The target is an HPt domain-containing protein from Paenibacillus.

Target sequence: MMDAHIPVLDEETISGIRELDGDGESELLRTLLNMFTSDTPLRIEALQKAIDNKDLAESAGVAHSLRSGSLGIGAQVLASVCAGIELHARQDNLAAAAALLPDVSAAYKEACSQLLSLL

Starting minibinder: DDDEELIRLVELAGHIIDWLFDVFEEITDDDDDDDDEADELLDLAFFMIDRRIEVTKKYRKETR

Structure prediction before any mutation:
Amino acid sequence: MMDAHIPVLDEETISGIRELDGDGESELLRTLLNMFTSDTPLRIEALQKAIDNKDLAESAGVAHSLRSGSLGIGAQVLASVCAGIELHARQDNLAAAAALLPDVSAAYKEACSQLLSLL
Amino acid sequence: DDDEELIRLVELAGHIIDWLFDVFEEITDDDDDDDDEADELLDLAFFMIDRRIEVTKKYRKETR
């Protein structure tokens, strides 16, 4: 059971993105969000297909890539769900991985909503 | 603590750079896709590399 009160966004990561930007205008955060919204739906679709095809290696690999992108923008709930899918795929448990797919879609939508509100 | 903040920022920049190269590889596999998008990813990757260097200089200046 997931902890219902984990913050969707990691505030330390958001603060770090603003510090890396350097000018305080949120140009970096906006650019990363554009990339997140362009790329992540395609990777979620690829993950769903890999799990449907029972491809353990591809399932773990796509889940790993989704986790990396999620960490890079501070979407910590999505990162956590993807880490769970990656672990299940590596343990040859695609039923458990598939059970988490609705949580991936939900976490992505909430992360986008909260990231947009920061702009 | 400045050393801990530097480490976090360097690691975050690394995660973002790795993510950018993952996206870049996906785009370049489809050569028909948007060349402007690939150029933007490269520009952002170089920006992140430069920012990692700049942040390191900032924190080392404060500690030396």
């Amino acid at each position: 059971m997931m902890d219902a009160h984990i913050p969707v966004l990691d505030e330390e990561t958001i603060s770090g993105i603003r510090e890396l930007d350097g000018d305080g205008e949120s140009e970096l955060l906006r650019t990363l969000l554009n990339m997140f919204t362009s790329d992540t739906p395609l990777r979620i679709e690829a993950l769903q297909k890999a799990i449907d095809n029972k491809d353990l290696a591809e399932s773990a690999g796509v889940a790993h890539s989704l986790r990396s992108g999620s960490l890079g923008i501070g979407a910590q709930v999505l990162a956590s769900v993807c880490a769970g899918i990656e672990l299940h795929a590596r343990q040859d448990n695609l039923a458990a991985a598939a059970a988490l797919l609705p949580d991936v879609s939900a976490a992505y939508k909430e992360a986008c909503s909260q990231l947009l509100s920061l702009l | 603590d400045d050393d801990e903040e530097l480490i976090r920022l360097v690691e975050l920049a690394g995660h973002i750079i790795d993510w950018l190269f993952d996206v870049f590889e996906e785009i370049t596999d489809d050569d028909d896709d948007d060349d402007d998008e690939a150029d933007e990813l490269l520009d952002l990757a170089f920006f992140m590399i430069d920012r990692r260097i700049e942040v390191t200089k900032k924190y080392r200046k404060e500690t030396r």

All the structures and binding effects here come from calculation, and none has been measured.

The first mutant is V23L, in the binder's first helix, where the valine rests against target M35 and D39. Predicted binding is unchanged. Leucine keeps the contact with D39 but not M35, so a little more hydrocarbon seems to buy nothing here. The starting design remains the current lead.

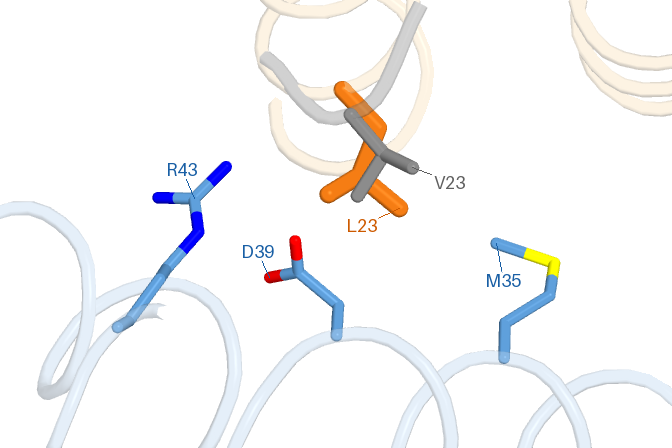
V23L near target M35, D39 and R43, with the old side chain in gray, the new one in orange and target residues in blue. In every panel, a dashed line is a polar contact in that particular model; the text goes by what most predictions agree on, which may be fewer bonds.

L12D replaces a first-helix leucine that lies across target T13, G16, I17, L20 and G72. The mutant is a far poorer predicted binder. Aspartate only grazes target E12, T13, G16 and L20, and the salt bridge from binder K58 to target E19 disappears. Glycines leave shallow hollows that a nonpolar side chain can fill, and a short carboxylate probably fills them poorly while being costly to strip of water.

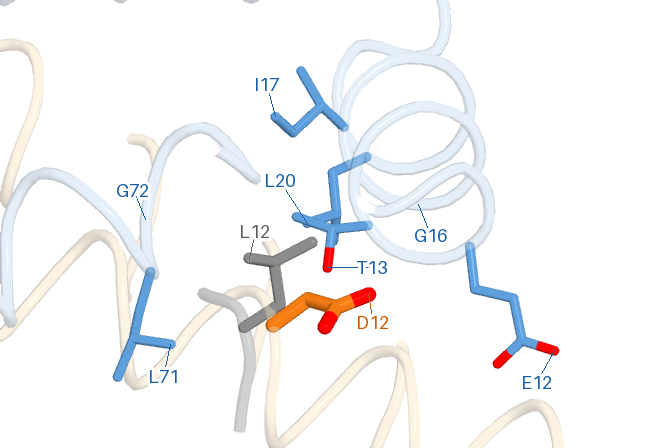
L12D with target E12, T13, G16, I17, L20, L71 and G72.

One turn along, I16F changes an isoleucine touching target L32 and G72. This is expected to reduce affinity sharply. The complex can no longer be modelled with confidence, so there are no new contacts to interpret. My guess is that the space fits isoleucine closely and cannot take a rigid ring.

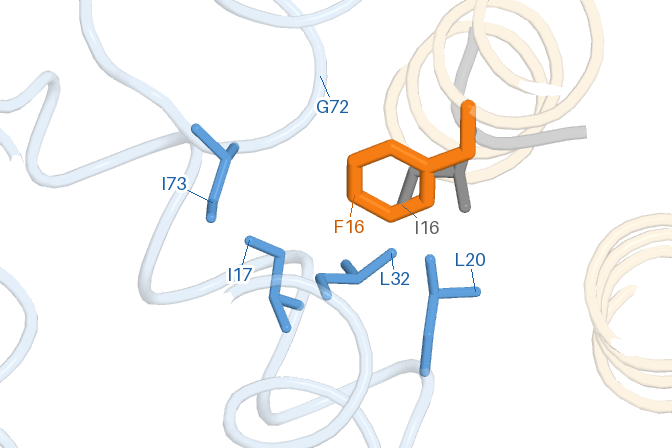
I16F with target I17, L20, L32, G72 and I73.

On the binder's second helix, L44I alters a leucine that leans on target T31. It ranks about level with the current lead. Isoleucine makes the same contact, which suggests that this spot cares little where the side chain branches.

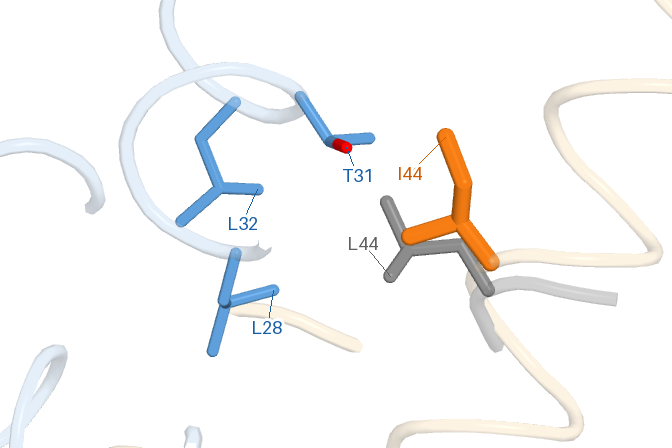
L44I with target L28, T31 and L32.

V23Y/A45L combines a change to the valine beside target M35 and D39 with one to a second-helix alanine that has no lasting target contact. The calculation shows no preference. Tyrosine touches the same residues as valine, and L45 stays clear of the target. Binder W19 gains a hydrogen bond to target D39, while binder M48 loses target L20. Position 23 appears to have room for a ring without profiting from it.

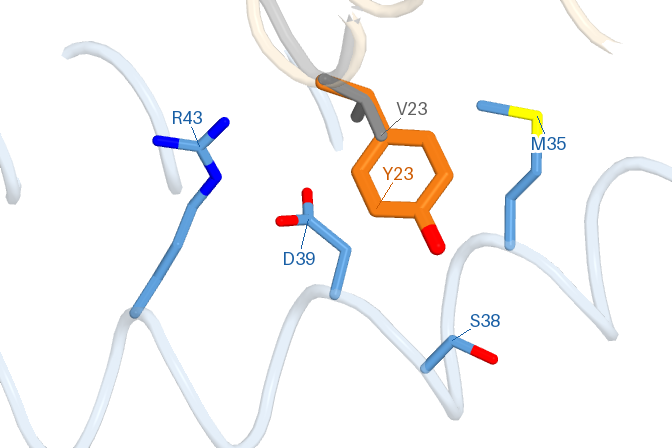
V23Y with target M35, S38, D39 and R43.

W19S swaps out the first-helix tryptophan that nestles among target L32, M35, F36, G69, G72 and I73. It is strongly disfavored by the calculation, and no reliable binding mode emerges. Serine cannot cover the broad nonpolar surface that an indole does, so the binder has likely lost a main anchor.

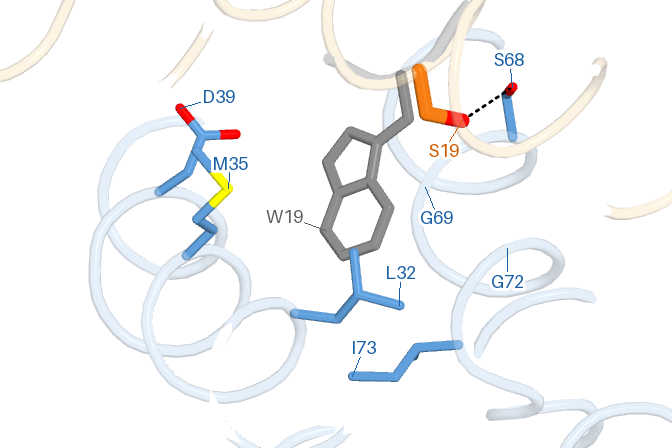
W19S with target L32, M35, D39, S68, G69, G72 and I73.

Next is I16M/F47M. The isoleucine touches target L32 and G72, and the phenylalanine, on the second helix, touches target L28. Predicted binding is reduced. M16 reaches target I17, L20, L28 and L32 but leaves G72, and M47 makes no consistent contact. Touching more residues need not mean fitting better, and flexible methionine may be a poor substitute for compact isoleucine. Either mutation could be responsible, though.

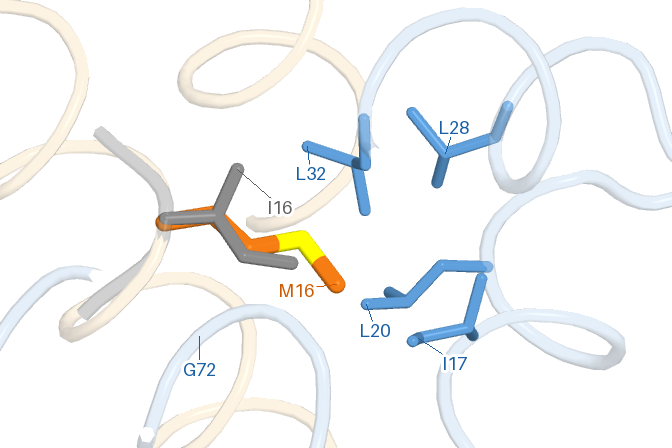
I16M with target I17, L20, L28, L32 and G72.

L9S/W19T changes the first-helix leucine lying over target G16 and E19, along with the tryptophan in the patch around target M35 and F36. This mutant ranks far worse, and its placement on the target is uncertain. Since W19S alone does similar damage, losing the indole is probably explanation enough, and we learn little about L9S.

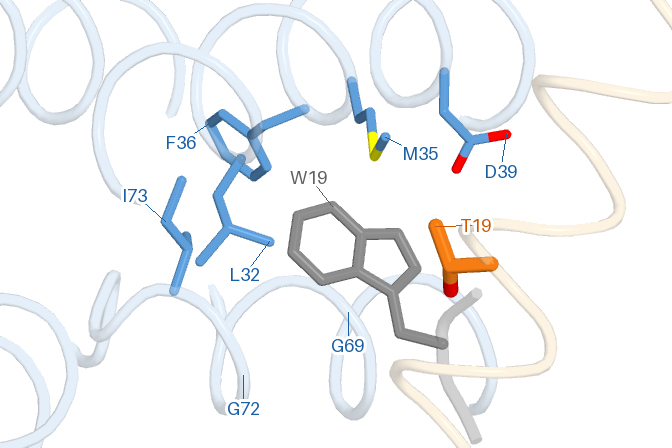
W19T with target L32, M35, F36, D39, G69, G72 and I73.

In E26D/R51K, the first-helix glutamate only brushes target R43. The second-helix arginine lies against target L20 and hydrogen-bonds to the backbone of target E19 and L20. Predicted binding stays about the same. D26 forms a salt bridge with R43 but also sits near the like charge of target D39. K51 keeps the L20 contact without the hydrogen bonds, and the binder also loses its F47 contact with target L28 and its K58 bridge to target E19. These gains and losses may cancel, or may all be small.

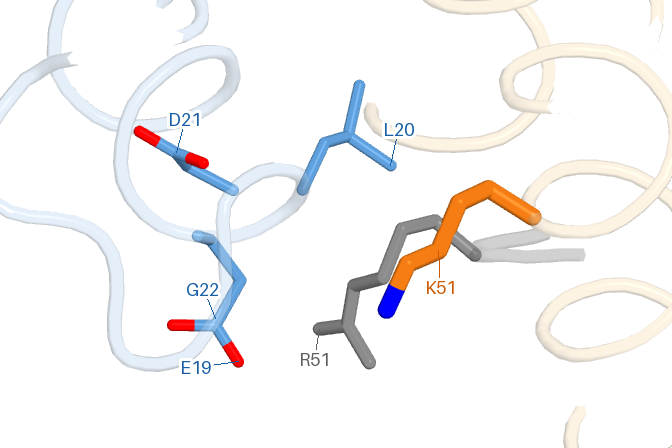
R51K with target E19, L20, D21 and G22.

E26R reverses the charge of that same glutamate at the fringe of target R43. The result is a better predicted binder. R26 forms a salt bridge with target D39, at the price of lying close to the positive R43, and binder F47 slips off target L28. Aspartate had the opposite arrangement with no net gain, albeit alongside R51K, so D39 looks like the more rewarding partner. E26R becomes the current lead.

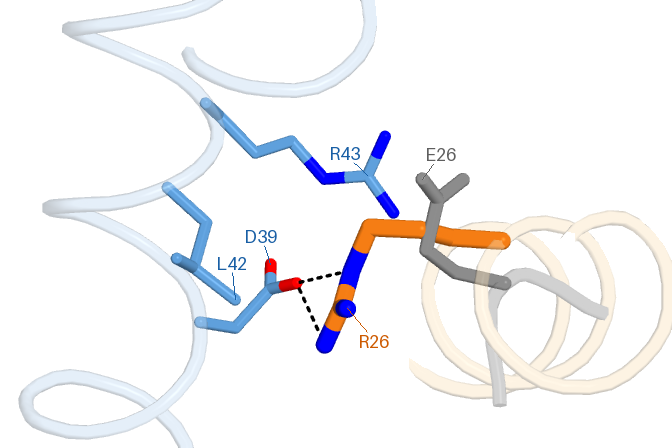
E26R with target D39, L42 and R43.

L9N/R26Y replaces the leucine over target G16 and E19 and the arginine now paired with target D39. The calculation disfavors it. N9 hydrogen-bonds to E19, Y26 rests on target R43, and binder D22 picks up a salt bridge with R43. However, the R26 bridge to D39 is gone, as are the contacts of binder H15 with target L71 and binder M48 with target L20. The new polar interactions apparently fail to repay these losses, though the blame cannot be divided between the mutations.

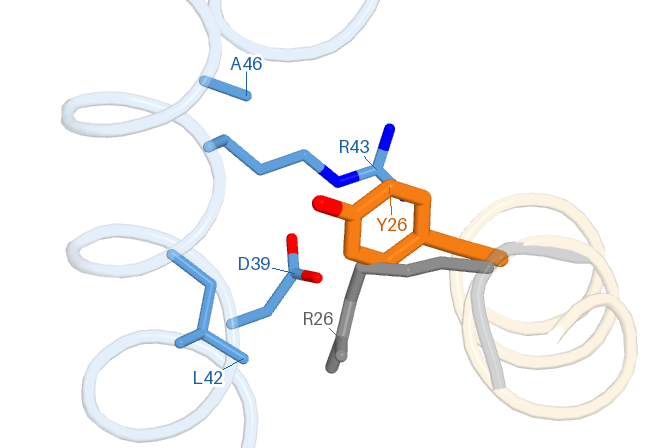
R26Y with target D39, L42, R43 and A46.

L12Y/A13V enlarges two first-helix neighbors: the leucine spanning target T13, G16, I17, L20 and G72, and the alanine facing target L20. Predicted binding falls steeply, with no trustworthy model of the complex. The helix seems to lie so close to the target here that extra bulk at either position could prevent it from seating.

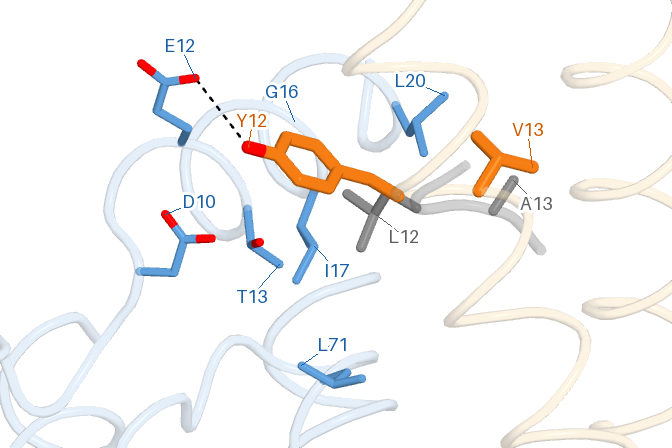
L12Y/A13V with target D10, E12, T13, G16, I17, L20 and L71.

V23R/D33P changes the valine, which in the current lead touches target D39, and a binder loop aspartate with no regular target contact. The pair is expected to enhance affinity. R23 lies along D39 and forms a salt bridge with it, an option that leucine and tyrosine lacked. That bridge is the likeliest reason, but P33, still away from the target, could help by stiffening the loop or removing negative charge. The gain comes even though binder W19, D22 and L41 lose contacts with target G72, R43 and M35, respectively. Both mutations join E26R in the current lead.

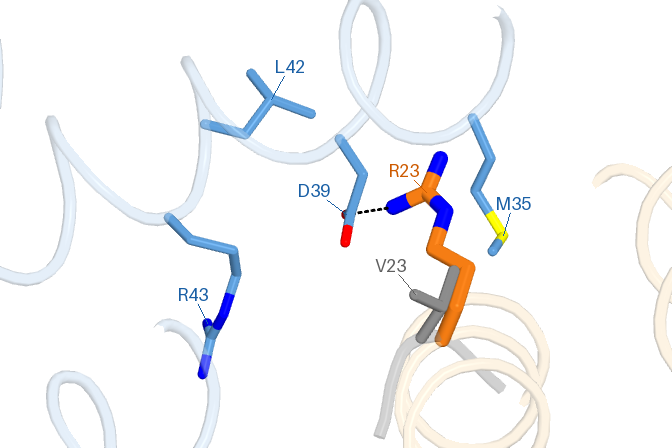
V23R with target M35, D39, L42 and R43.

W19F/R51Y alters the tryptophan set against target L32, M35, F36, G69 and I73, and the arginine that hydrogen-bonds to the backbone of target E19 and L20. It is a much poorer predicted binder. F19 touches target M35, D39 and G69 but no longer L32, F36 or I73. Y51 keeps only the side-on contact with L20, binder L9 comes away from target G16 and E19, and binder L12 leaves target L20. Since R51K gave up the same hydrogen bonds in a neutral mutant, I suspect the smaller ring at 19, although tyrosine's bulk at 51 may contribute.

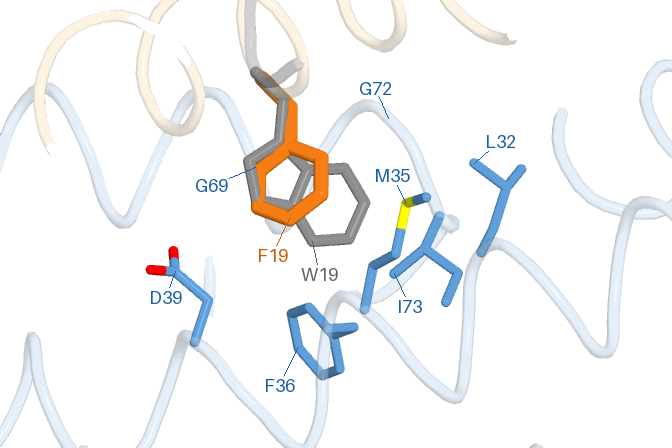
W19F with target L32, M35, F36, D39, G69, G72 and I73.

E5R/D18E involves two first-helix acids: E5 has no persistent target contact, and D18 just skims target S68. Predicted binding is improved. R5 hydrogen-bonds to target S15 and forms a salt bridge with target E19. E18, one methylene longer than aspartate, lies against S68 and hydrogen-bonds to it and to target H64. Binder H15 also gains a backbone hydrogen bond with S68, and binder Y59 settles against E19. Better charge matching and longer reach are both plausible causes, and neither is tested alone. Both mutations are carried into the current lead.

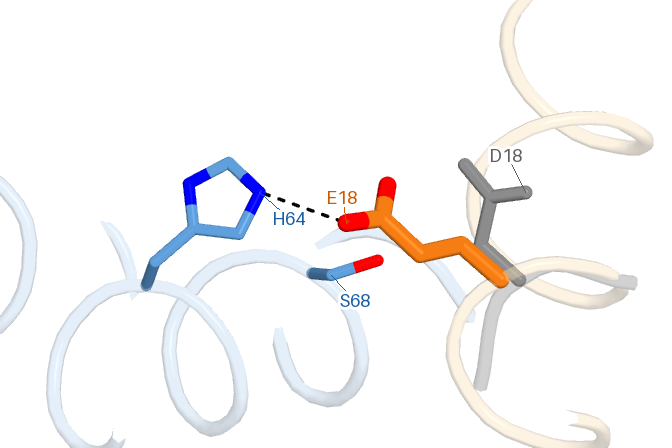
D18E with target H64 and S68.

R8E flips the charge of a first-helix arginine that forms a salt bridge with target E12. The mutant ranks neither better nor worse. E8 now sits near a like charge, binder E18 lies less snugly on target S68, and binder R23 gains a hydrogen bond to target S38. The contacts do not clearly explain this tolerance, though the original bridge may be too exposed to water to be worth much. The current lead keeps R8.

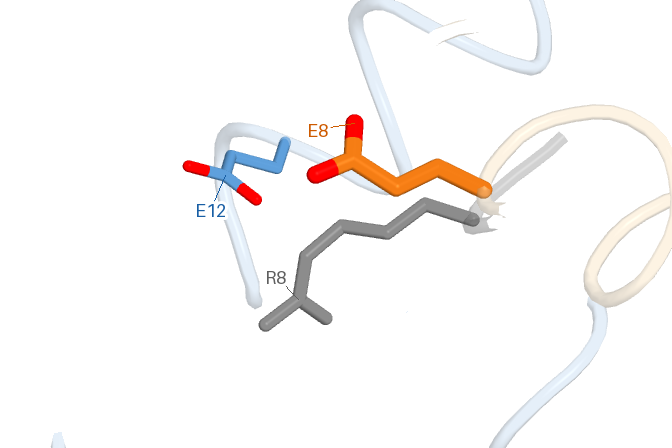
R8E with target E12.

A13M/H15A changes the alanine facing target L20 and the first-helix histidine that touches target L71 and makes a backbone hydrogen bond with target S68. The calculation disfavors it heavily. M13 still meets L20, but binder L12 and M48 both lose that residue, and M48 also loses target L28. A15 makes only glancing contact with target S68 and G72. Methionine may wedge the surfaces apart, which would fit the result for L12Y/A13V, but removing the histidine could matter as much.

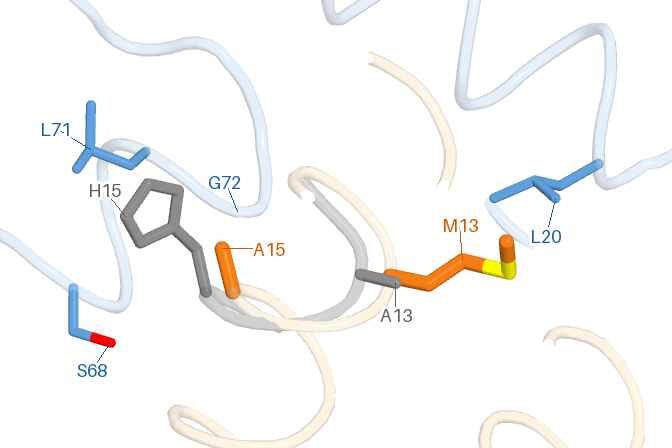
A13M/H15A with target L20, S68, L71 and G72.

The best design overall is E5R/D18E/V23R/E26R/D33P, a far better predicted binder than the starting sequence, with a confidently modelled interface.

Final sequence: DDDERLIRLVELAGHIIEWLFDRFERITDDDDPDDDEADELLDLAFFMIDRRIEVTKKYRKETR

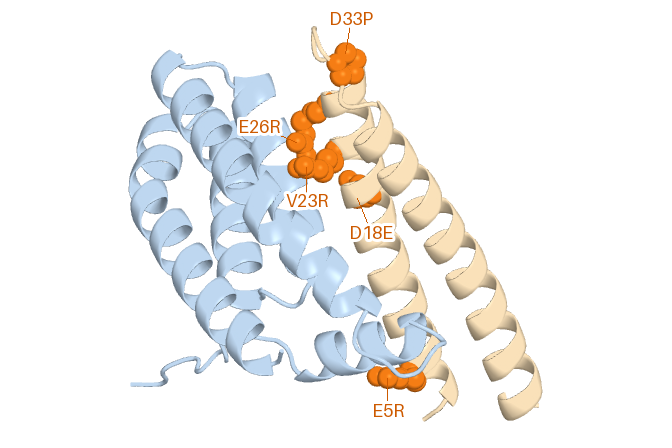
The final complex, with the target in pale blue, the binder in pale orange and side chains that differ from the start as orange spheres.

For this target, the predictions favor a closely fitted nonpolar stripe on the binder's first helix. That means tryptophan at 19 against target L32, M35, F36, G69 and I73, isoleucine at 16 by target L32 and G72, and leucine at 12 over target G16 and I17. Avoid a small residue at 19, an aromatic ring at 16 or an acid at 12. Keeping A13 small and retaining L9 and H15 also looks prudent, though that evidence comes only from double mutants. The second helix supports the stripe, with M48 and R51 against target L20, and tolerates conservative swaps at 44 and 51.

Around this core, the calculation favors long side chains that complement the target's polar rim: arginines at 23 and 26 for target D39, arginine at 5 for target S15 and E19, and glutamate at 18 for target H64 and S68. Of these, only R26 is shown to help by itself. Extra nonpolar bulk at 23 brings no predicted gain, and the charge at 8 makes little difference, so each possible salt bridge has to be judged at its own site.